Researcher: Which surface does this antibody Fv cover on the HPr-rel-A system PqqD family peptide chaperone from Haliea?

The target sequence is: MMHGWQLTSHDTLILEEVGDCVAVYSSATGETHLLDALPAEVLSCLSSGACLTHLELAVAVAEVADEPWENWQPQVCNVLERLASMQLVERFAR

The starting design is: VH: QVQLVQSGAEVKKPGASVKVSCKAFGYTFTDFPMHWVRQAPGQGLEWVGWIDPEDGDTNYAQKFQGRVTMTRDTSISTAYMELSRLRSDDTAVYYCARGTFGGQTFLIWGQGTMVTVSS VL: DIQMTQSPSSVSASVGDRVTIACRASESIIIMLNWYQQRPGKAPQLLIKAVFRLHSGVPSRFSGSGSGTDFTLTINSLQPEDFATYYCQQYGSSPWTFGGGTKLEIK

Predicted starting complex, target first:
């Protein structure tokens, strides 16, 4: 069974568009991050409280990009690692 | 405004052919695949096939292979579906629908064309 | 070919009710599933893309869930305009196939 990803527990994220990027404030860390389009889209997919695998996220991202979802797997995995290092997402057993 | 406008209703006898047209408005016709989906009276939706308007490549559901031909005329932004050797169970409303780039989602639908096959 | 099975085939409900409609794929399609609404005498219209992405203009009382082979469309607080037939459609592999439909009727 594949693990999912979700927004960090007990956190409130505030997202605001700033030019071509998205500013994200985390109440749990008190930090603000400036994200490019792909990390911002990944957070958006998770924002409804969803827990999604990297495959499901690759499909969701591919819909916006209108590209084969398989092409997005490496990039989504890299983005999830980066977002986890910022304490914005965490792995969750489904 | 993005719109697909189809040709009018057809009544055919068994063994005949029918050709339905679908004219696209409000977008670049060659950028997206055109799908055809049919619905027999009181029944569900059945995918017939699709055409890539840029190069004319087609993909048909196996059930229709050998009886359906999909074409297009890019100069007038119009797709066509021709179904031959008609039989009574081909009676249905035939829709054209614009897909996404990969042909995965039917975002825009034509109004439908009723094809009735009766002796 | 991937077969899509919808249940129930019809459901009677009242304005204000909550309704769930199920769709099952014969093999995994991850989240490559769309929902369409078809009102009587009209062409189908896209309702939800990729299980959970509401199409522009679709009210928030509609939601989707599921992954793999089992999927659900939920309508909270039914409105008169929601009485229609709903179809799931997979795009995991060609040919693109539809569920048999669920007709939502006024009680």
């Amino acid at each position: 069974m594949m693990h999912g990803w979700q927004l960090t527990s007990h956190d409130t994220l505030i997202l605001e568009e700033v030019g071509d990027c998205v500013a994200v404030y985390s109440s749990a860390t008190g930090e603000t991050h400036l994200l490019d389009a792909l990390p911002a889209e990944v957070l958006s997919c998770l924002s409804s409280g969803a827990c999604l695998t990297h495959l499901e996220l690759a499909v969701a991202v591919a819909e916006v990009a209108d590209e084969p979802w398989e092409n997005w797997q490496p990039q989504v995995c890299n983005v999830l690692e980066r977002l986890a290092s910022m304490q914005l997402v965490e792995r969750f057993a489904r | 405004q993005v719109q697909l406008v189809q040709s009018g209703a057809e009544v055919k006898k068994p063994g005949a052919s029918v050709k339905v047209s679908c004219k696209a408005f409000g977008y670049t016709f060659t950028d997206f695949p055109m799908h055809w989906v049919r619905q027999a009276p009181g029944q569900g939706l059945e995918w017939v096939g699709w055409i890539d308007p840029e190069d004319g490549d087609t993909n048909y559901a196996q059930k229709f292979q050998g009886r359906v031909t999909m074409t297009r005329d890019t100069s007038i932004s119009t797709a066509y579906m021709e179904l031959s050797r008609l039989r009574s169970d081909d009676t249905a409303v035939y829709y054209c629908a614009r897909g996404t780039f990969g042909g995965q989602t039917f975002l825009i639908w034509g109004q439908g064309t009723m094809v009735t096959v009766s002796s | 070919d991937i077969q899509m099975t919808q249940s129930p085939s019809s459901v009677s409900a009242s304005v204000g009710d909550r309704v769930t409609i199920a769709c099952r794929a014969s093999e995994s399609i991850i989240i490559m599933l769309n929902w369409y609404q078809q009102r009587p005498g009209k062409a189908p219209q896209l309702l939800i893309k990729a299980v959970f992405r509401l199409h522009s203009g679709v009210p928030s009382r509609f939601s989707g869930s599921g992954s793999g082979t089992d999927f659900t469309l939920t309508i909270n607080s039914l409105q008169p305009e929601d009485f229609a037939t709903y179809y799931c459609q997979q795009y995991g592999s060609s040919p693109w196939t539809f569920g048999g439909g669920t007709k939502l009727e006024i009680k």

Modeller: It covers a helical patch, where hydrophobic Val59 and Ala60 lie among acidic Glu41, Glu56 and Glu63, and loops bearing Leu52 and Asp66. All structures and outcomes here are predictions, not experimental results. Binder residues are marked VH or VL, unmarked residues are the target's, and numbering is sequential along each chain.

Researcher: What does VH Gly102Leu do to the strength of the complex?

Modeller: It is predicted to strengthen it. Glycine in this CDR-H3 position only grazes Asp66. Leucine rests against Asp66, Glu67 and Pro68 and adds a backbone hydrogen bond to Asp66, so covering the loop probably helps. This becomes the working design, the baseline for the next round.

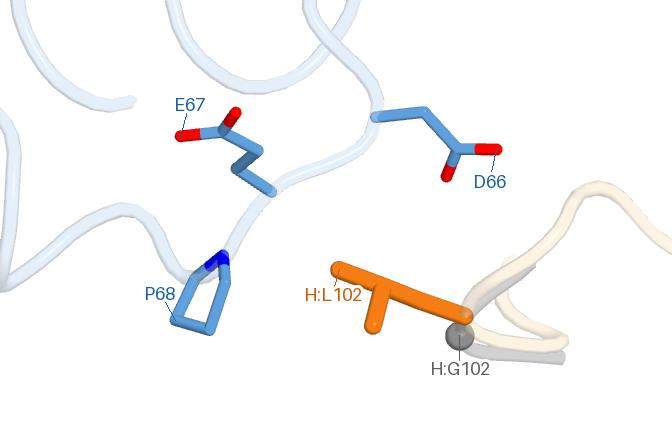
VH Gly102Leu beside Asp66, Glu67 and Pro68, with the old side chain gray, the new one orange and target residues blue. Dashes in these pictures mark polar contacts in a single prediction; the discussion ignores those that don't recur across predictions.

Researcher: What's the verdict on VH Asp31Glu with VL Ile31Met?

Modeller: Unfavourable, with weaker predicted binding. VH position 31 makes no steady contact either way. In CDR-L1, isoleucine touches Glu56, Val59 and Ala60, whereas methionine trades the latter two for Leu52. The VH Leu102 hydrogen bond also goes. Poorer packing is plausible, though the replacements aren't separated.

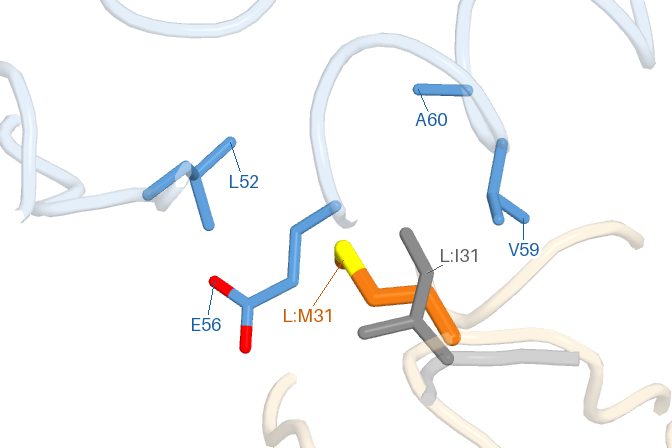
VL Ile31Met near Leu52, Glu56, Val59 and Ala60.

Researcher: Is binding gained or reduced with VH Phe101Tyr and VL Phe52Val?

Modeller: Greatly reduced, in the prediction. Beforehand, VH Phe101 contacts Asp66, and VL Phe52 in CDR-L2 covers Cys45 and Leu52. Valine may be too short for that patch, but the variant can't be placed reliably, so the cause is uncertain.

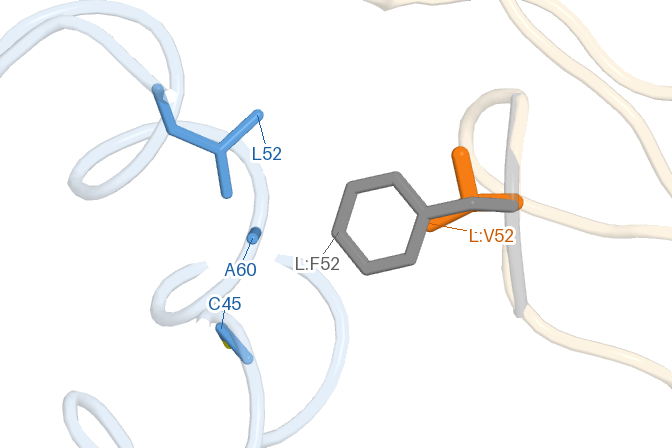
VL Phe52Val laid onto the earlier design's pose, near Cys45, Leu52 and Ala60.

Researcher: Verdict on VH Thr100Asn with VH Phe101Arg?

Modeller: Beneficial, as modelled. Threonine hardly reaches Asp66, while asparagine hydrogen-bonds to it. Arginine keeps phenylalanine's backbone bond and packing there, although VH Leu102 loses its backbone bond. An amide donor and a positive charge both plausibly suit this acidic loop. Both replacements join the working design.

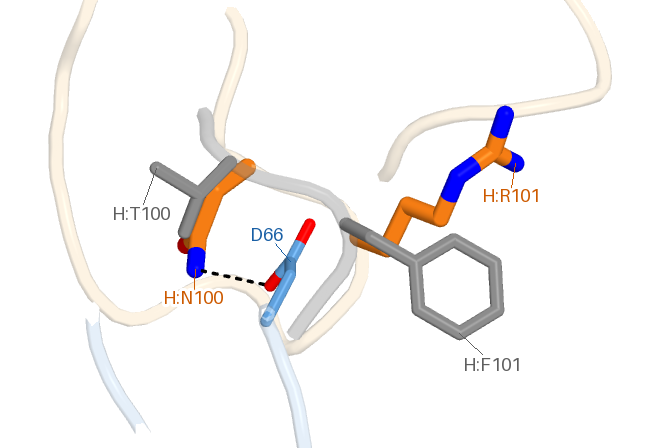
VH Thr100Asn and VH Phe101Arg beside Asp66.

Researcher: Should I prioritize VL Lys49Tyr when choosing which binders to make?

Modeller: No, deprioritize it; predicted binding falls sharply. This framework lysine forms a salt bridge with Glu63. Tyrosine still touches Glu63 but cannot pair with its charge, and VL Arg53 loses its own bridge there. A new hydrogen bond from VL Tyr91 apparently doesn't compensate.

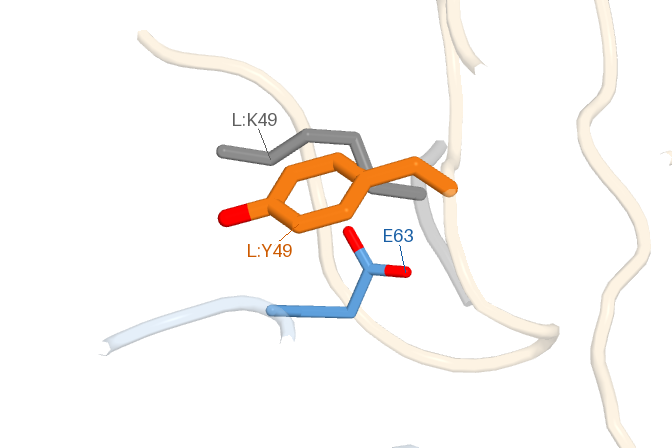
VL Lys49Tyr beside Glu63.

Researcher: Assess whether VL Arg53Phe is likely to gain or lose affinity.

Modeller: It is expected to lose a great deal. This CDR-L2 arginine bridges Glu41 and Glu63, hydrogen-bonds to the Ala60 backbone and touches Val64. Phenylalanine merely leans on Ala60, and losing those polar links probably explains the drop.

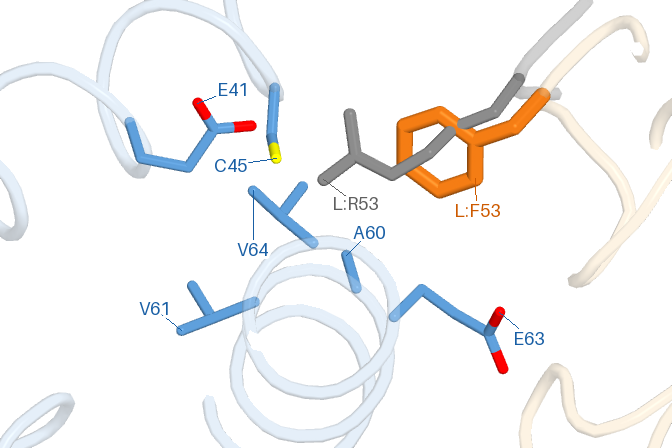
VL Arg53Phe among Glu41, Ala60, Glu63 and Val64.

Researcher: What does VL Ile31Arg do to the complex?

Modeller: It is predicted to weaken it severely. No dependable pose emerges, so I can only infer that a long, charged side chain fits badly where isoleucine meets Val59 and Ala60, even with Glu56 nearby.

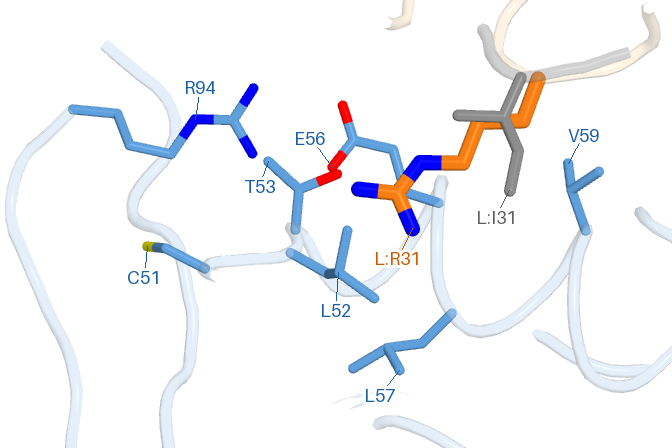
VL Ile31Arg overlaid on the earlier pose, near Leu52, Glu56 and Val59.

Researcher: What's the verdict on VL Ile30Tyr with VL Ile31Tyr?

Modeller: Unfavourable, with far weaker computed binding. VL Ile30 normally nestles against Leu55, Glu56, Val59 and Trp69, alongside VL Ile31. Two aromatic rings may crowd the helix, but their placement is uncertain and neither can be blamed alone.

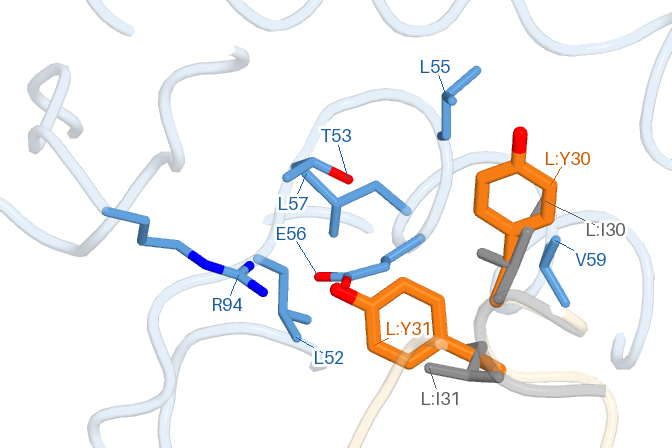
VL Ile30Tyr and VL Ile31Tyr overlaid on the earlier pose, near Leu55, Glu56 and Val59.

Researcher: Is binding gained or reduced with VH Thr105Lys?

Modeller: Gained, in the prediction. This CDR-H3 threonine has no lasting target contact, whereas lysine has the length and charge to form a salt bridge with Glu63, the likely source of the gain. The working design takes it on.

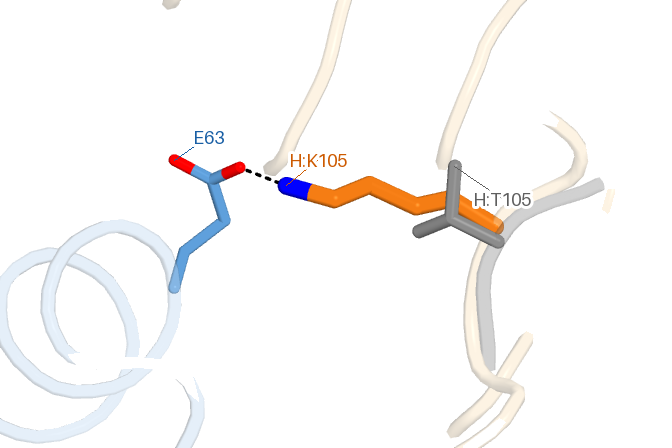
VH Thr105Lys beside Glu63.

Researcher: Verdict on VH Leu102Met with VL Tyr91Leu?

Modeller: Strongly detrimental, as modelled. Methionine keeps the Glu67 and Pro68 contacts and adds packing and a backbone bond at Asp66. In CDR-L3, leucine loses tyrosine's faint contact with Val59 and Glu63. These contacts don't explain so large a drop.

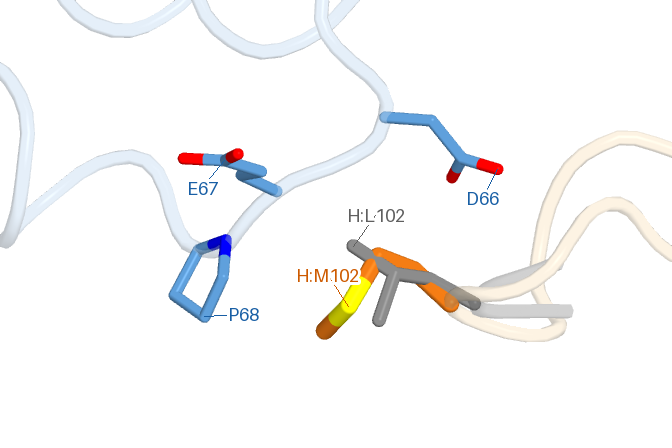
VH Leu102Met beside Asp66, Glu67 and Pro68.

Researcher: Should I prioritize VL Ile31Trp?

Modeller: No; expected binding falls steeply. The variant has no trustworthy pose. Tryptophan is probably too bulky for the space isoleucine fills against Glu56, Val59 and Ala60.

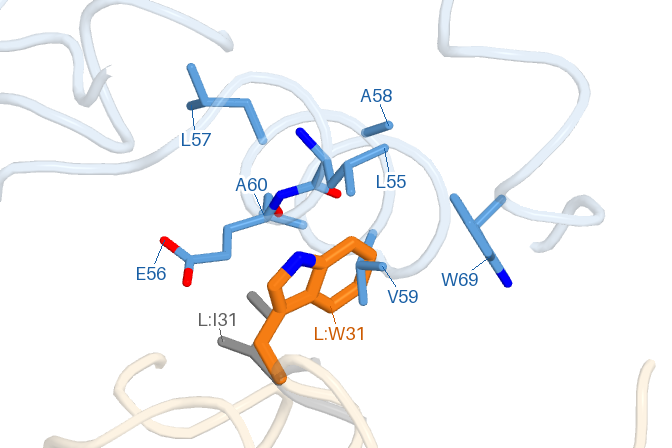
VL Ile31Trp overlaid on the earlier pose, near Glu56, Val59, Ala60 and Trp69.

Researcher: Is VH Lys105Tyr likely to gain or lose affinity?

Modeller: Likely to lose it, by the prediction. The salt bridge to Glu63 gives way to a glancing touch, which suggests that charge matters here. A new hydrogen bond from VL Ser67 to Arg94 seems insufficient to offset it.

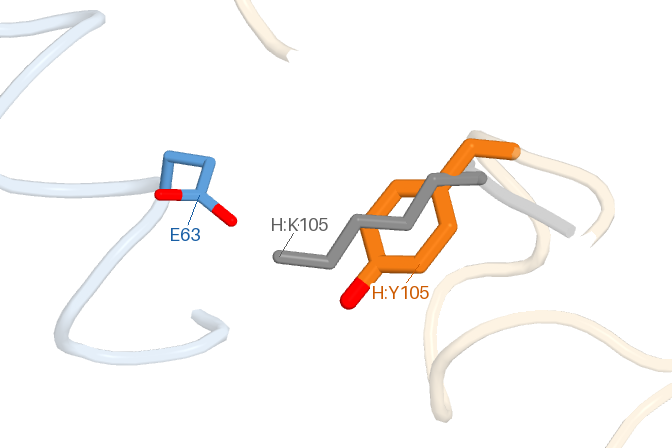
VH Lys105Tyr beside Glu63.

Researcher: What does VL Phe52Asn do to the strength of the complex?

Modeller: It weakens the modelled complex greatly. The ring covers Cys45, Leu52 and Ala60, while the small, polar asparagine holds none of them. Neighbouring VL Arg53 also loses its Glu63 bridge and Val64 contact, so the ring may help seat the loop.

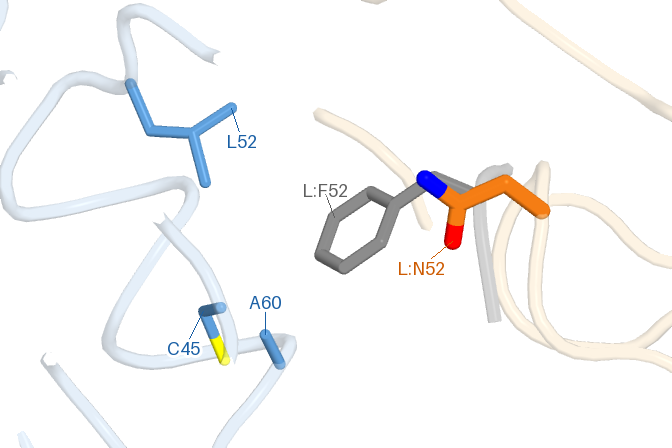
VL Phe52Asn near Cys45, Leu52 and Ala60.

Researcher: What's the verdict on VH Arg101Asn?

Modeller: Neutral. Predicted binding is about unchanged. Both residues bond to Asp66 through the backbone, which probably makes arginine's charge dispensable. The working design keeps arginine.

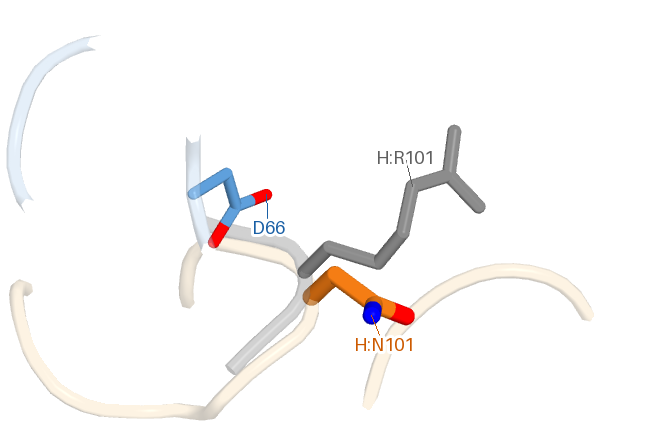
VH Arg101Asn beside Asp66.

Researcher: Is binding gained or reduced with VH Leu102Gly and VL Arg53Lys?

Modeller: Reduced, as computed. Glycine gives up Glu67 and Pro68, reversing the first round's replacement. Lysine preserves both salt bridges and the Ala60 backbone bond, though it rests on Ala60 instead of Val64. The missing leucine is a plausible cause, but lysine may contribute.

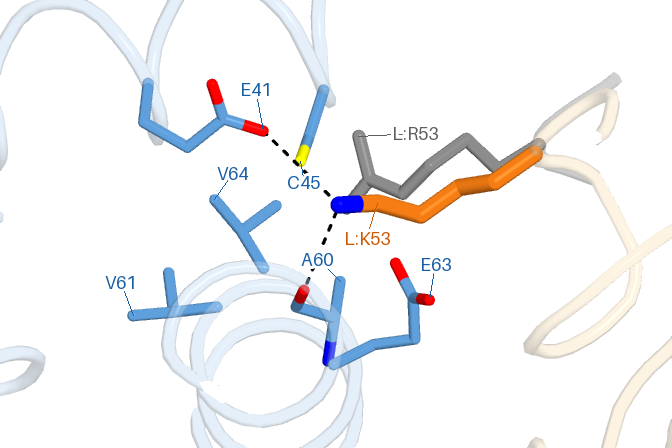
VL Arg53Lys among Glu41, Ala60, Glu63 and Val64.

Researcher: Verdict on VH Asn100Thr with VH Lys105Gly?

Modeller: Highly detrimental, in the prediction. Threonine touches Asp66 without the hydrogen bond, and glycine cannot bridge to Glu63. VL Ile31 and VL Phe52 also lose Ala60. Removing two links to acidic residues together probably accounts for much of the drop.

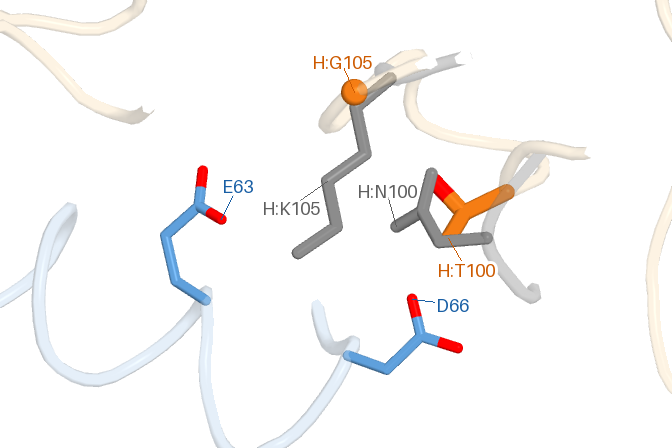
VH Asn100Thr and VH Lys105Gly near Glu63 and Asp66.

Researcher: Should I prioritize VL Ile31Thr?

Modeller: No, deprioritize it; modelled binding falls. Threonine is branched like isoleucine but smaller and polar, and it keeps Glu56 while losing Val59 and Ala60. Given the earlier rounds, this site seems to need both hydrophobicity and a particular shape.

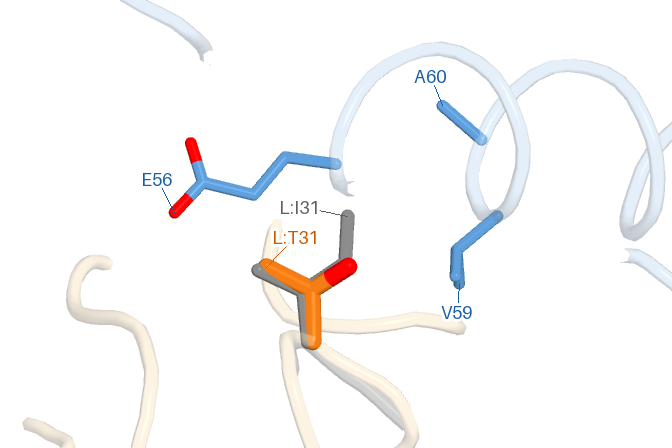
VL Ile31Thr near Glu56, Val59 and Ala60.

Researcher: Assess whether VL Met32Ile with VL Phe52Tyr is likely to gain or lose affinity.

Modeller: A large loss is predicted. Isoleucine retains methionine's contacts with Val59 and Trp69, while tyrosine keeps Leu52 but loses Cys45 and Ala60. Its hydroxyl may suit that hydrophobic patch poorly, though this round isolates neither replacement.

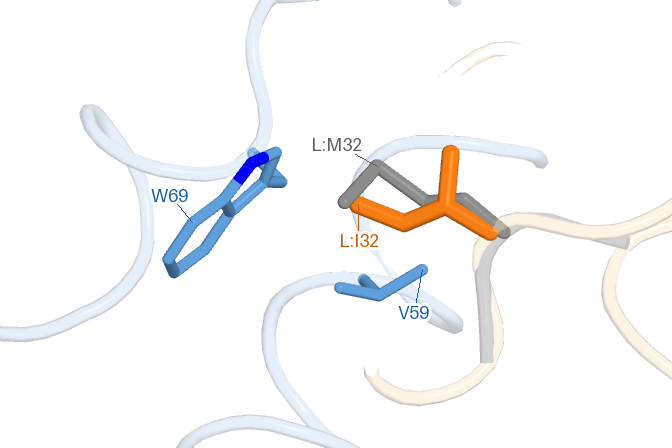
VL Met32Ile beside Val59 and Trp69.

Researcher: Which design ranks highest overall?

Modeller: The working design carrying VH Thr100Asn, VH Phe101Arg, VH Gly102Leu and VH Thr105Lys. It is predicted to bind far better than the start, with a confidently modelled interface.

Its sequence is: VH: QVQLVQSGAEVKKPGASVKVSCKAFGYTFTDFPMHWVRQAPGQGLEWVGWIDPEDGDTNYAQKFQGRVTMTRDTSISTAYMELSRLRSDDTAVYYCARGNRLGQKFLIWGQGTMVTVSS VL: DIQMTQSPSSVSASVGDRVTIACRASESIIIMLNWYQQRPGKAPQLLIKAVFRLHSGVPSRFSGSGSGTDFTLTINSLQPEDFATYYCQQYGSSPWTFGGGTKLEIK

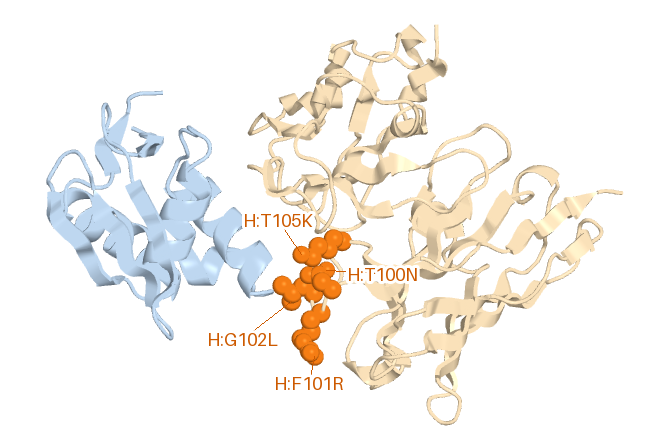
The whole final complex, with the target pale blue, the binder pale orange and side chains that differ from the start as orange spheres.

Researcher: What does this target want from a binder?

Modeller: The predictions favour closely fitted hydrophobic groups surrounded by partners for the acidic residues. VL Ile30, VL Ile31 and VL Met32 cover the helix around Val59, and VL Phe52 covers Cys45, Leu52 and Ala60. Positive side chains are favoured at VL 49, VL 53 and VH 105 around Glu63, with VL Arg53 also reaching Glu41. Along the Asp66 loop, the predictions favour leucine at VH 102 and probably an amide donor at VH 100, while VH 101 accepts arginine or asparagine. They argue against bulkier, more flexible or polar residues at VL 31, small or polar ones at VL 52, and aromatic rings in place of the positive charges around Glu63.